# Shaping a nanobody against a Nocardia anti-sigma factor antagonist

The target is an anti-sigma factor antagonist from Nocardia, or possibly one domain of it. The site spans strands, a neighboring helix and nearby loops, mixing nonpolar and charged side chains.

Target sequence: MSVGAAVVVIAAGEVDILTASRLREAVDAAVRCGPRTVVVDLSEVGFFDSSGLNVLLRTARDSVELRVIGSHPVRRLIEITGLSDTIRLIDHLDEATGP

Starting nanobody: EVQLVESGGGLVQAGDSLRLSCTASGRSLRSAAVAWFRQAPGKEREFVSVILAKYGLTDYADSVRGRFSISADSAKNTVYLQMNSLKPEDTAVYYCAVDRIVAWVGARRESQYEHWGQGTQVTVSS

The two are predicted to dock like this:
């Protein structure tokens, strides 16, 4: 098994029922590469709803370590739904390798 | 609406340099993957180079590595492709493409990209 440090997925704009499948496909491609850590950078996402949240939850259940860089709407939805312990938020990419 | 405008193509001789520009409206290029592809007559479109400026990530097709350099000027919302030591084999229409949802591992794939420019012709005579 090749050792990858982290693989990055980045998204901008809106993540909703119309676009969440594209986010899921990108995350699935990253996970298939076999990294220890997947970073999903949503810092430029201006709208984020339960369809996007479900992508993150599905990924958090995989054997990969998920880290999320959040925009305000992303962080708020995770906080309101009580998922801060399930979905690990970080501020910068260089935090992706920490425990 | 995202619009991409390529410029800088032209007719040059082997060994010359050109710099292509791709300027976007409607989307910031800093948080997007921006790629150059090219299509020579009678051939399929092929990957040339890609940049993800936010993280300083670049990649190149083997055929151009060491000769071409991709860079970004986020203030101008523009990506550049500096093409040095041009060869007749580099003759093609060059397209820039951008995507808002990108796994970097897939950034070489034509199907990854949602928005495309109209292309700019580069012709290298021997």
């Amino acid at each position: 098994m090749s050792v990858g440090a982290a693989v990055v997925v980045i998204a901008a704009g809106e993540v909703d029922i119309l676009t969440a499948s594209r986010l899921r496909e990108a995350v699935d491609a990253a996970v298939r590469c076999g990294p220890r850590t997947v970073v999903v950078d949503l810092s430029e996402v201006g709208f984020f709803d339960s369809s996007g949240l479900n992508v993150l939850l599905r990924t958090a259940r995989d054997s990969v370590e998920l880290r999320v860089i959040g925009s305000h709407p992303v962080r708020r939805l995770i906080e309101i739904t009580g998922l801060s312990d399930t979905i690990r938020l970080i501020d910068h990419l260089d935090e992706a390798t920490g425990p | 609406e995202v619009q991409l405008v390529e410029s800088g193509g032209g007719l040059v001789q082997a060994g010359d340099s050109l710099r292509l520009s791709c300027t976007a409206s409607g989307r910031s290029l800093r948080s997007a993957a921006v790629a150059w592809f090219r299509q020579a007559p009678g051939k399929e479109r092929e990957f040339v180079s890609v940049i993800l400026a936010k993280y300083g990530l670049t990649d190149y097709a083997d055929s151009v590595r060491g000769r071409f350099s991709i860079s970004a000027d986020s203030a101008k919302n523009t990506v550049y492709l500096q093409m040095n030591s041009l060869k007749p084999e580099d003759t093609a229409v060059y397209y820039c493409a951008v995507d808002r949802i990108v796994a970097w591992v897939g950034a070489r794939r034509e199907s990854q990209y949602e928005h495309w420019g109209q292309g700019t012709q580069v012709t290298v005579s021997s």

All structures and binding outcomes here are computed predictions, untested by experiment. Numbering runs sequentially along each chain and follows no antibody scheme.

In the starting model, the binder's CDR3 loop forms backbone hydrogen bonds with target Val8, Ile10 and Ala12, while CDR2 reaches target Asp41. Each design mutates the parent, meaning the best binder so far, and its mutations carry forward only where stated.

## Arginine 100 to methionine

Binder Arg100, in CDR3, bonds backbone to backbone with target Ala12 and lies near the like-charged target Arg22. What does neutral methionine do here?

Predicted binding is essentially unchanged. The backbone bond persists amid some repacking elsewhere, suggesting that the charge matters little.

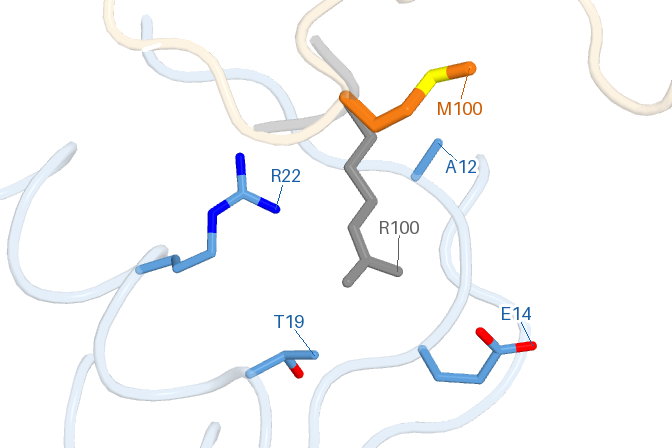
Arginine 100 to methionine, with the old side chain gray, the new one orange, and target Ala12, Glu14, Thr19 and Arg22 blue. Here and below, any dashes link polar atoms that lie close in one sampled model; a bond that most other predictions lack is treated as absent in the text.

## Lysine 54 to valine and aspartate 99 to lysine

Binder Lys54, in CDR2, forms a salt bridge with target Asp41 and a hydrogen bond to Ser43, while CDR3's Asp99 pairs with target Arg22. What if they become valine and lysine, respectively?

The design is far inferior by the score, and no reliable binding arrangement emerges. Both mutations remove complementary charges, so either could be responsible.

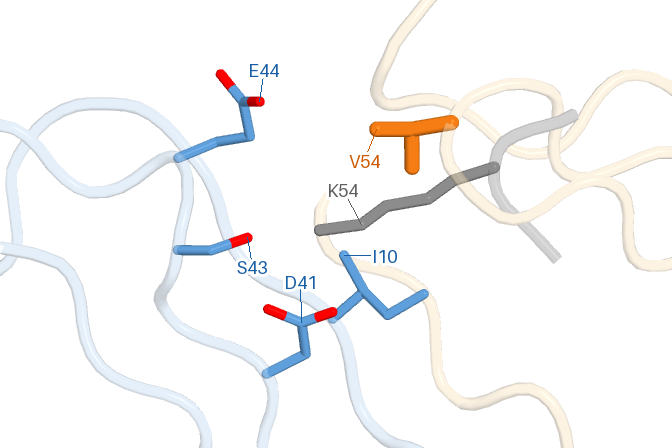
Lysine 54 to valine, with target Asp41 and Ser43.

## Glutamate 114 to tryptophan

Binder Glu114, in CDR3, also forms a salt bridge with target Arg22. How does tryptophan compare?

It is about level with the parent by the score. The ring rests against Arg22, perhaps compensating for the lost charge pair.

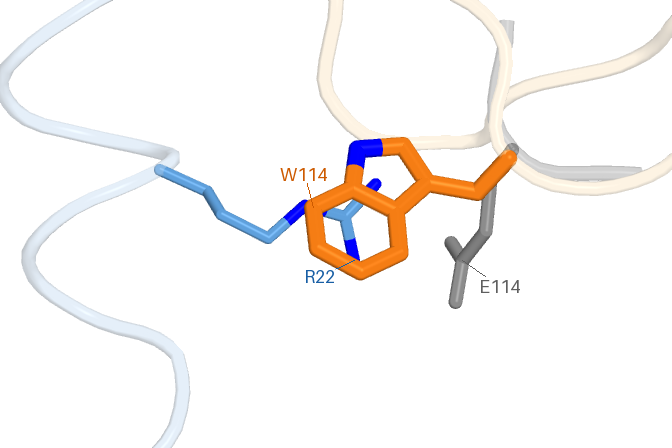
Glutamate 114 to tryptophan, beside target Arg22.

## Tyrosine 55 to alanine

Binder Tyr55, in CDR2, lies against target Val8, Asp41 and Leu93 and hydrogen-bonds to Asp41. What follows from trimming it to alanine?

Predicted binding is greatly reduced, and the binder's placement becomes uncertain. A methyl group probably cannot replace the ring's packing or the hydroxyl's bond.

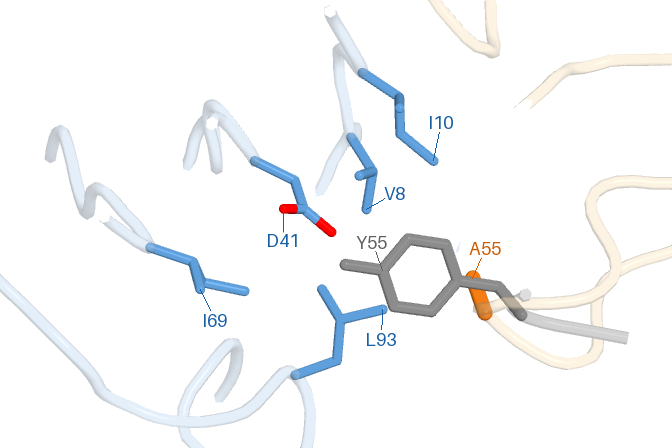
Tyrosine 55 to alanine, with target Val8, Asp41 and Leu93.

## Aspartate 99 to asparagine and valine 102 to isoleucine

In CDR3, Asp99 pairs with target Arg22, and Val102 shares a backbone hydrogen bond with target Ile10. How do asparagine and isoleucine fare together?

Predicted binding is improved, and this design becomes the parent. Asn99 only grazes Arg22, Ile102 keeps the backbone bond, and binder Arg27 gains a salt bridge to target Glu14. Neither mutation can be credited alone.

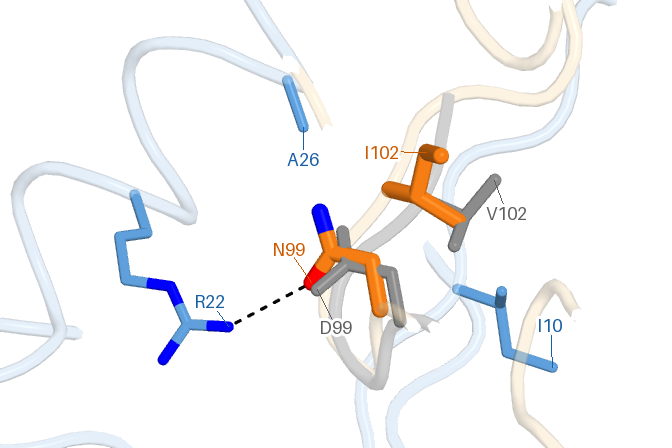
Aspartate 99 to asparagine and valine 102 to isoleucine, with target Ile10, Arg22 and Ala26.

## Isoleucine 101 to leucine

Binder Ile101 nestles between target Ala11 on the strand and Arg22 and Leu23 on the helix. What happens with its isomer, leucine?

The result is far inferior by the score, with no dependable model of the complex. Since only the branching changes, this spot seems to select for shape.

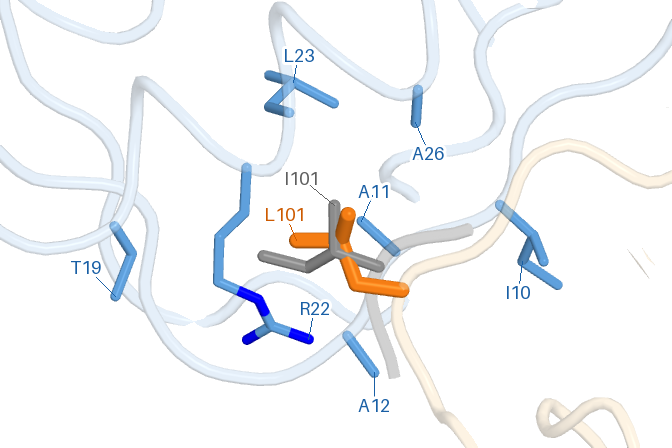
Isoleucine 101 to leucine, among target Ala11, Arg22 and Leu23.

## Isoleucine 102 to leucine

Binder Ile102 bonds to the backbone of target Ile10. What does the same swap do here?

Predicted binding is reduced. The backbone bond survives, but binder Arg27 loses its bridge to target Glu14. Isoleucine and valine branch close to the backbone and favor extended strands, so leucine may support this conformation less well.

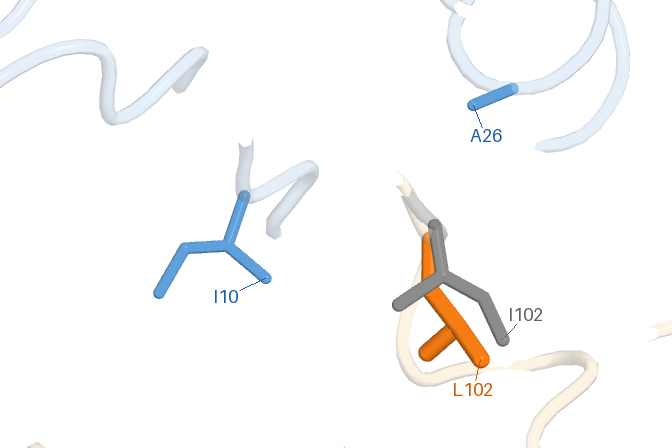
Isoleucine 102 to leucine, with target Ile10 and Ala26.

## Tryptophan 104 to glutamine

Binder Trp104, in CDR3, touches target Met1 and pairs with the backbone of Val8. How does smaller, polar glutamine perform?

It is inferior by the score. Gln104 contacts target Val9 and Ala26 instead, and binder Arg27, Arg100 and Val105 lose their respective interactions with target Glu14, Ala12 and Val7. Tryptophan may help align the whole loop.

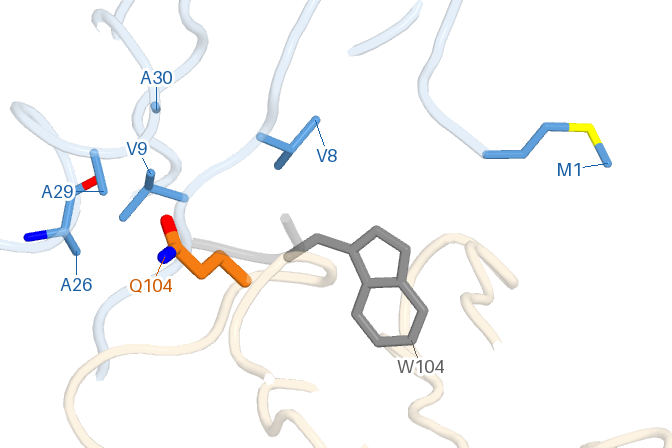
Tryptophan 104 to glutamine, with target Met1, Val8, Val9 and Ala26.

## Leucine 57 to glycine

Binder Leu57, in CDR2, rests on target Val3. What if glycine removes the side chain?

Predicted binding is sharply reduced. Gly57 merely brushes target Met1, and binder Val105 loses contact with target Val7. Lost nonpolar packing and a more flexible loop are plausible causes.

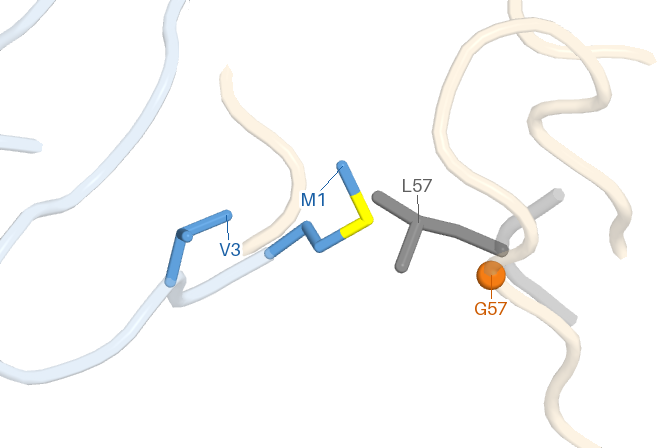
Leucine 57 to glycine, near target Met1 and Val3.

## Leucine 57 to arginine and arginine 100 to threonine

Binder Leu57 touches target Val3, while binder Arg100 lies against target Ala12 and bonds to its backbone. What comes of arginine at 57 with threonine at 100?

By the score, the pair is far inferior. Arg57 finds no lasting partner, although Thr100 keeps the backbone bond and binder Arg30 gains a salt bridge to target Glu44. Losing leucine may again be costly, but threonine could contribute.

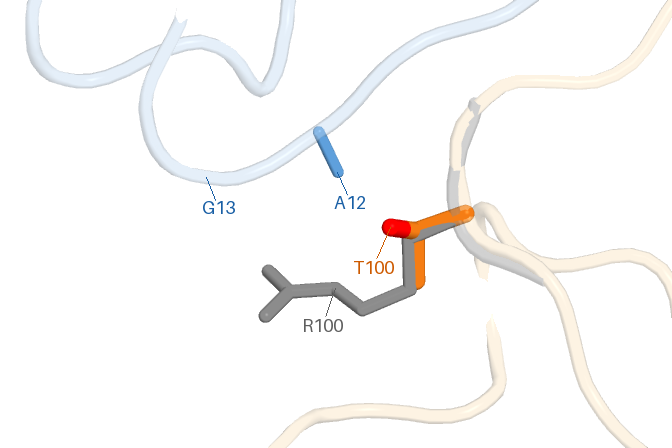
Arginine 100 to threonine, beside target Ala12 and Gly13.

## Serine 31 to threonine and alanine 103 to lysine

CDR1's Ser31 contacts target Ile10 and Glu44, and CDR3's Ala103 meets target Ala26. What is the effect of enlarging them to threonine and lysine?

Predicted binding is greatly reduced, and the binder cannot be placed reliably. Lysine may crowd the helix, though the two mutations' effects cannot be separated.

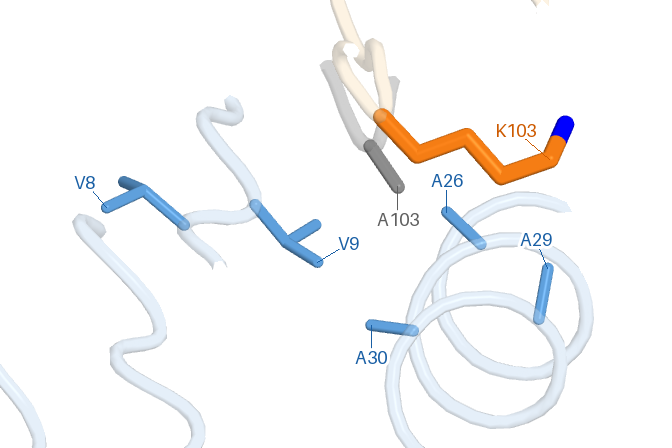
Alanine 103 to lysine, with target Val9, Ala26 and Ala30.

## Glycine 106 to glutamate

Binder Gly106, in CDR3, has no consistent contact with the target. What does glutamate change?

This design is far superior by the score and becomes the parent. Glu106 settles against target Ala29 on the helix. No new salt bridge appears, so added packing or a steadier loop may be responsible, though the contacts hardly explain so large a gain.

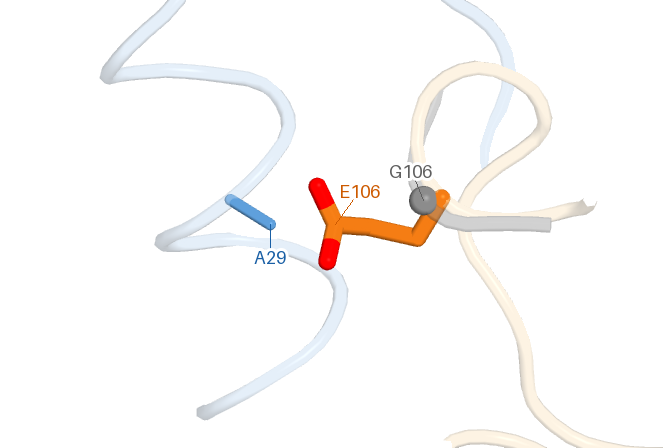
Glycine 106 to glutamate, beside target Ala29.

## Glutamate 106 to phenylalanine

Binder Glu106 now touches target Ala29. How does aromatic phenylalanine compare?

Predicted binding is much reduced, even though Phe106 reaches target Cys33 as well as Ala29. The contacts do not explain this; the position may prefer a polar, flexible side chain.

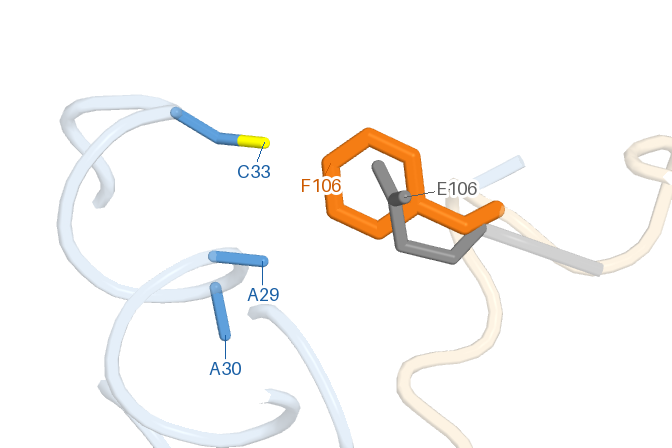
Glutamate 106 to phenylalanine, with target Ala29, Ala30 and Cys33.

## Asparagine 99 to alanine

In the current parent, binder Asn99 hydrogen-bonds to target Arg22. What happens with alanine?

Predicted binding is improved, and the mutation carries forward. Ala99 makes no persistent target contact, so the gain may come from how the loop accommodates a small residue.

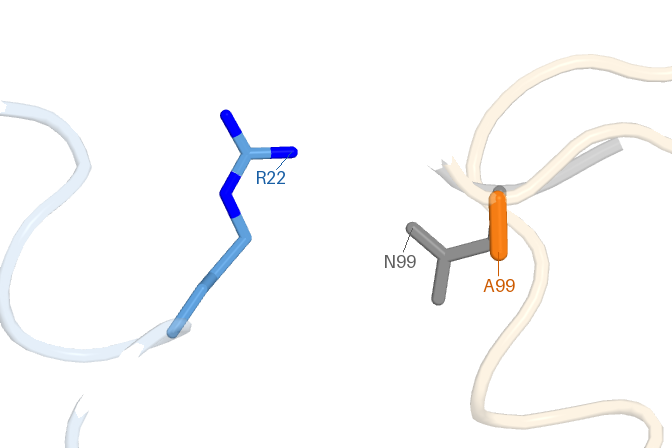
Asparagine 99 to alanine, near target Arg22.

## Lysine 54 to tyrosine

Binder Lys54 pairs with target Asp41 and hydrogen-bonds to Ser43. How does tyrosine fare in its place?

The design is inferior by the score. Tyr54 only skims those residues, suggesting that lysine's flexible, positive tip suits this acidic patch better.

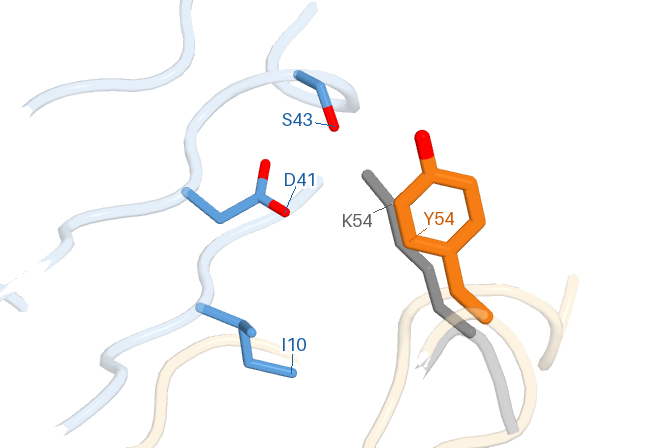
Lysine 54 to tyrosine, with target Ile10, Asp41 and Ser43.

## Arginine 100 to glycine and isoleucine 101 to proline

Binder Arg100 bonds to the backbone of target Ala12, and binder Ile101 sits among target Ala11, Arg22 and Leu23. What do glycine and proline do here?

They leave predicted binding greatly reduced, and the binder shifts. Gly100 disengages, Pro101 takes over the Ala12 bond, and the bond to target Ile10 passes from binder Ile102 to Ala103. Ile102 now meets Arg22 and Leu23. The strand pairing appears to slip by one residue into a poorer fit.

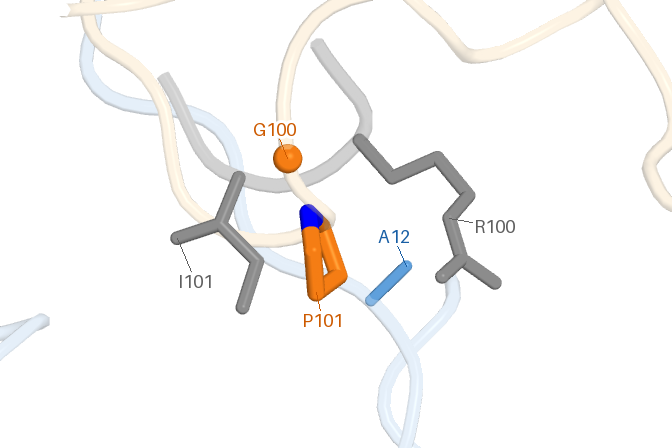
Arginine 100 to glycine and isoleucine 101 to proline near target Ala12, with the old binder overlaid on the new pose.

## Tyrosine 55 to threonine

Binder Tyr55 still contacts target Val8 and Leu93 and bonds to Asp41. What about threonine, which also carries a hydroxyl?

Threonine is far inferior by the score. It retains only a glancing contact with Leu93 and is probably too short to reach Asp41.

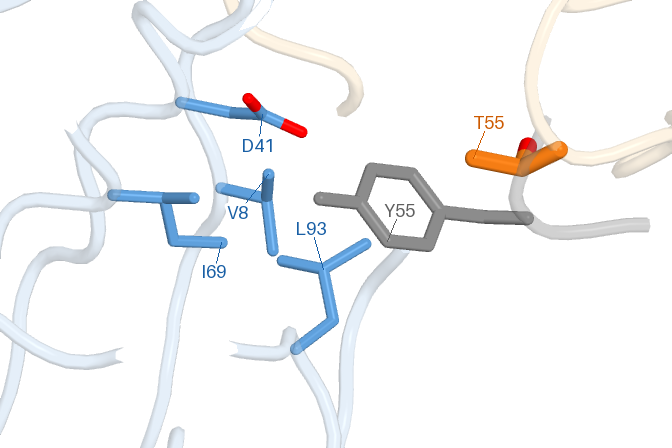
Tyrosine 55 to threonine, with target Val8, Asp41 and Leu93.

## Tyrosine 55 to valine

How does nonpolar valine serve where binder Tyr55 meets target Val8, Asp41 and Leu93?

Predicted binding is reduced. Val55 keeps only the Leu93 contact, while binder Lys54 gains one with target Glu44. Valine seems to preserve part of the packing but lacks tyrosine's reach and hydrogen bond.

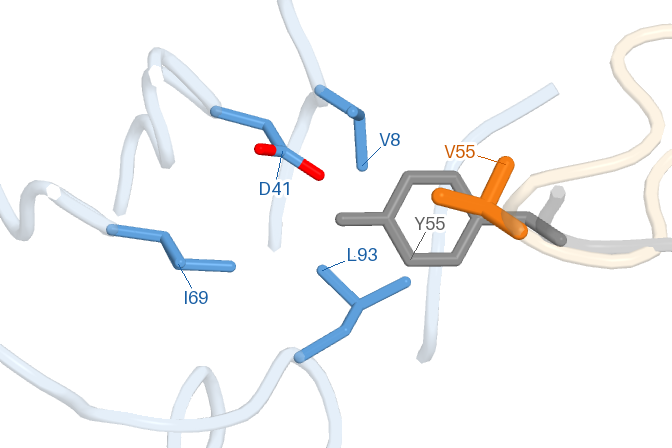
Tyrosine 55 to valine, with target Val8, Asp41 and Leu93.

## Arginine 27 to lysine

Binder Arg27, in CDR1, forms a salt bridge with target Glu14. What results from lysine, which has the same charge?

Predicted binding is about unchanged, so the parent stays. Lys27 holds no stable contact, and binder Leu57 parts from target Met1. The bridge apparently contributes little.

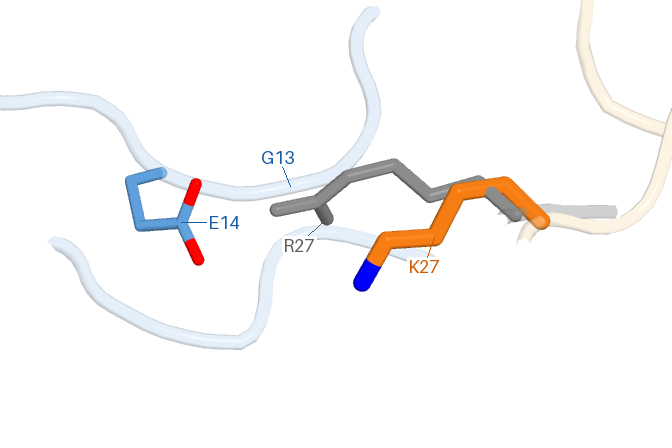
Arginine 27 to lysine, near target Gly13 and Glu14.

## The best design and what the target favors

The best design carries aspartate 99 to alanine, valine 102 to isoleucine and glycine 106 to glutamate. It is far superior to the start by the score, and its interface is predicted with confidence.

Its sequence: EVQLVESGGGLVQAGDSLRLSCTASGRSLRSAAVAWFRQAPGKEREFVSVILAKYGLTDYADSVRGRFSISADSAKNTVYLQMNSLKPEDTAVYYCAVARIIAWVEARRESQYEHWGQGTQVTVSS

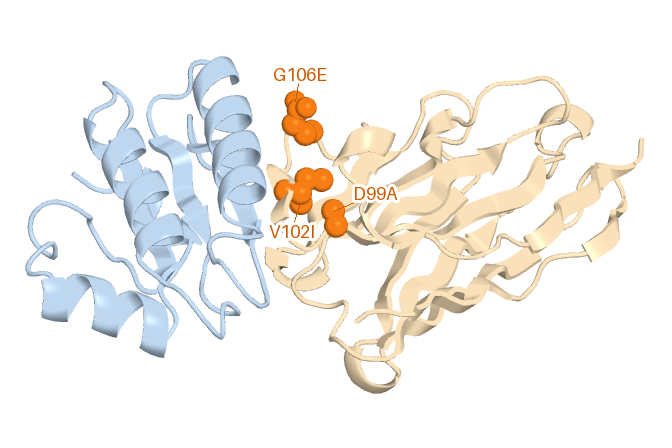
The whole final complex, with the target pale blue, the binder pale orange and side chains that differ from the start as orange spheres.

The predictions favor a CDR3 whose positions 100, 102 and 104 pair with the backbone of target Ala12, Ile10 and Val8. Along this stretch they prefer isoleucine at 101 between strand and helix, a beta-branched residue at 102 and tryptophan at 104. On either side, they favor small alanine at 99 and glutamate at 106, against target Ala29. In CDR2, they favor positive Lys54 and aromatic, hydrogen-bonding Tyr55 around target Asp41, with nonpolar Leu57 by the target's N-terminal end.

Binder positions 27, 100 and 114 each tolerate the substitution tried there alone, so not every charged residue is essential. The predictions argue against shrinking residues 55 or 57, removing the charge at 54, and placing leucine at 101 or 102, glutamine at 104 or phenylalanine at 106. Glycine at 100, proline at 101 and lysine at 103 also look risky, though that evidence comes only from paired mutations.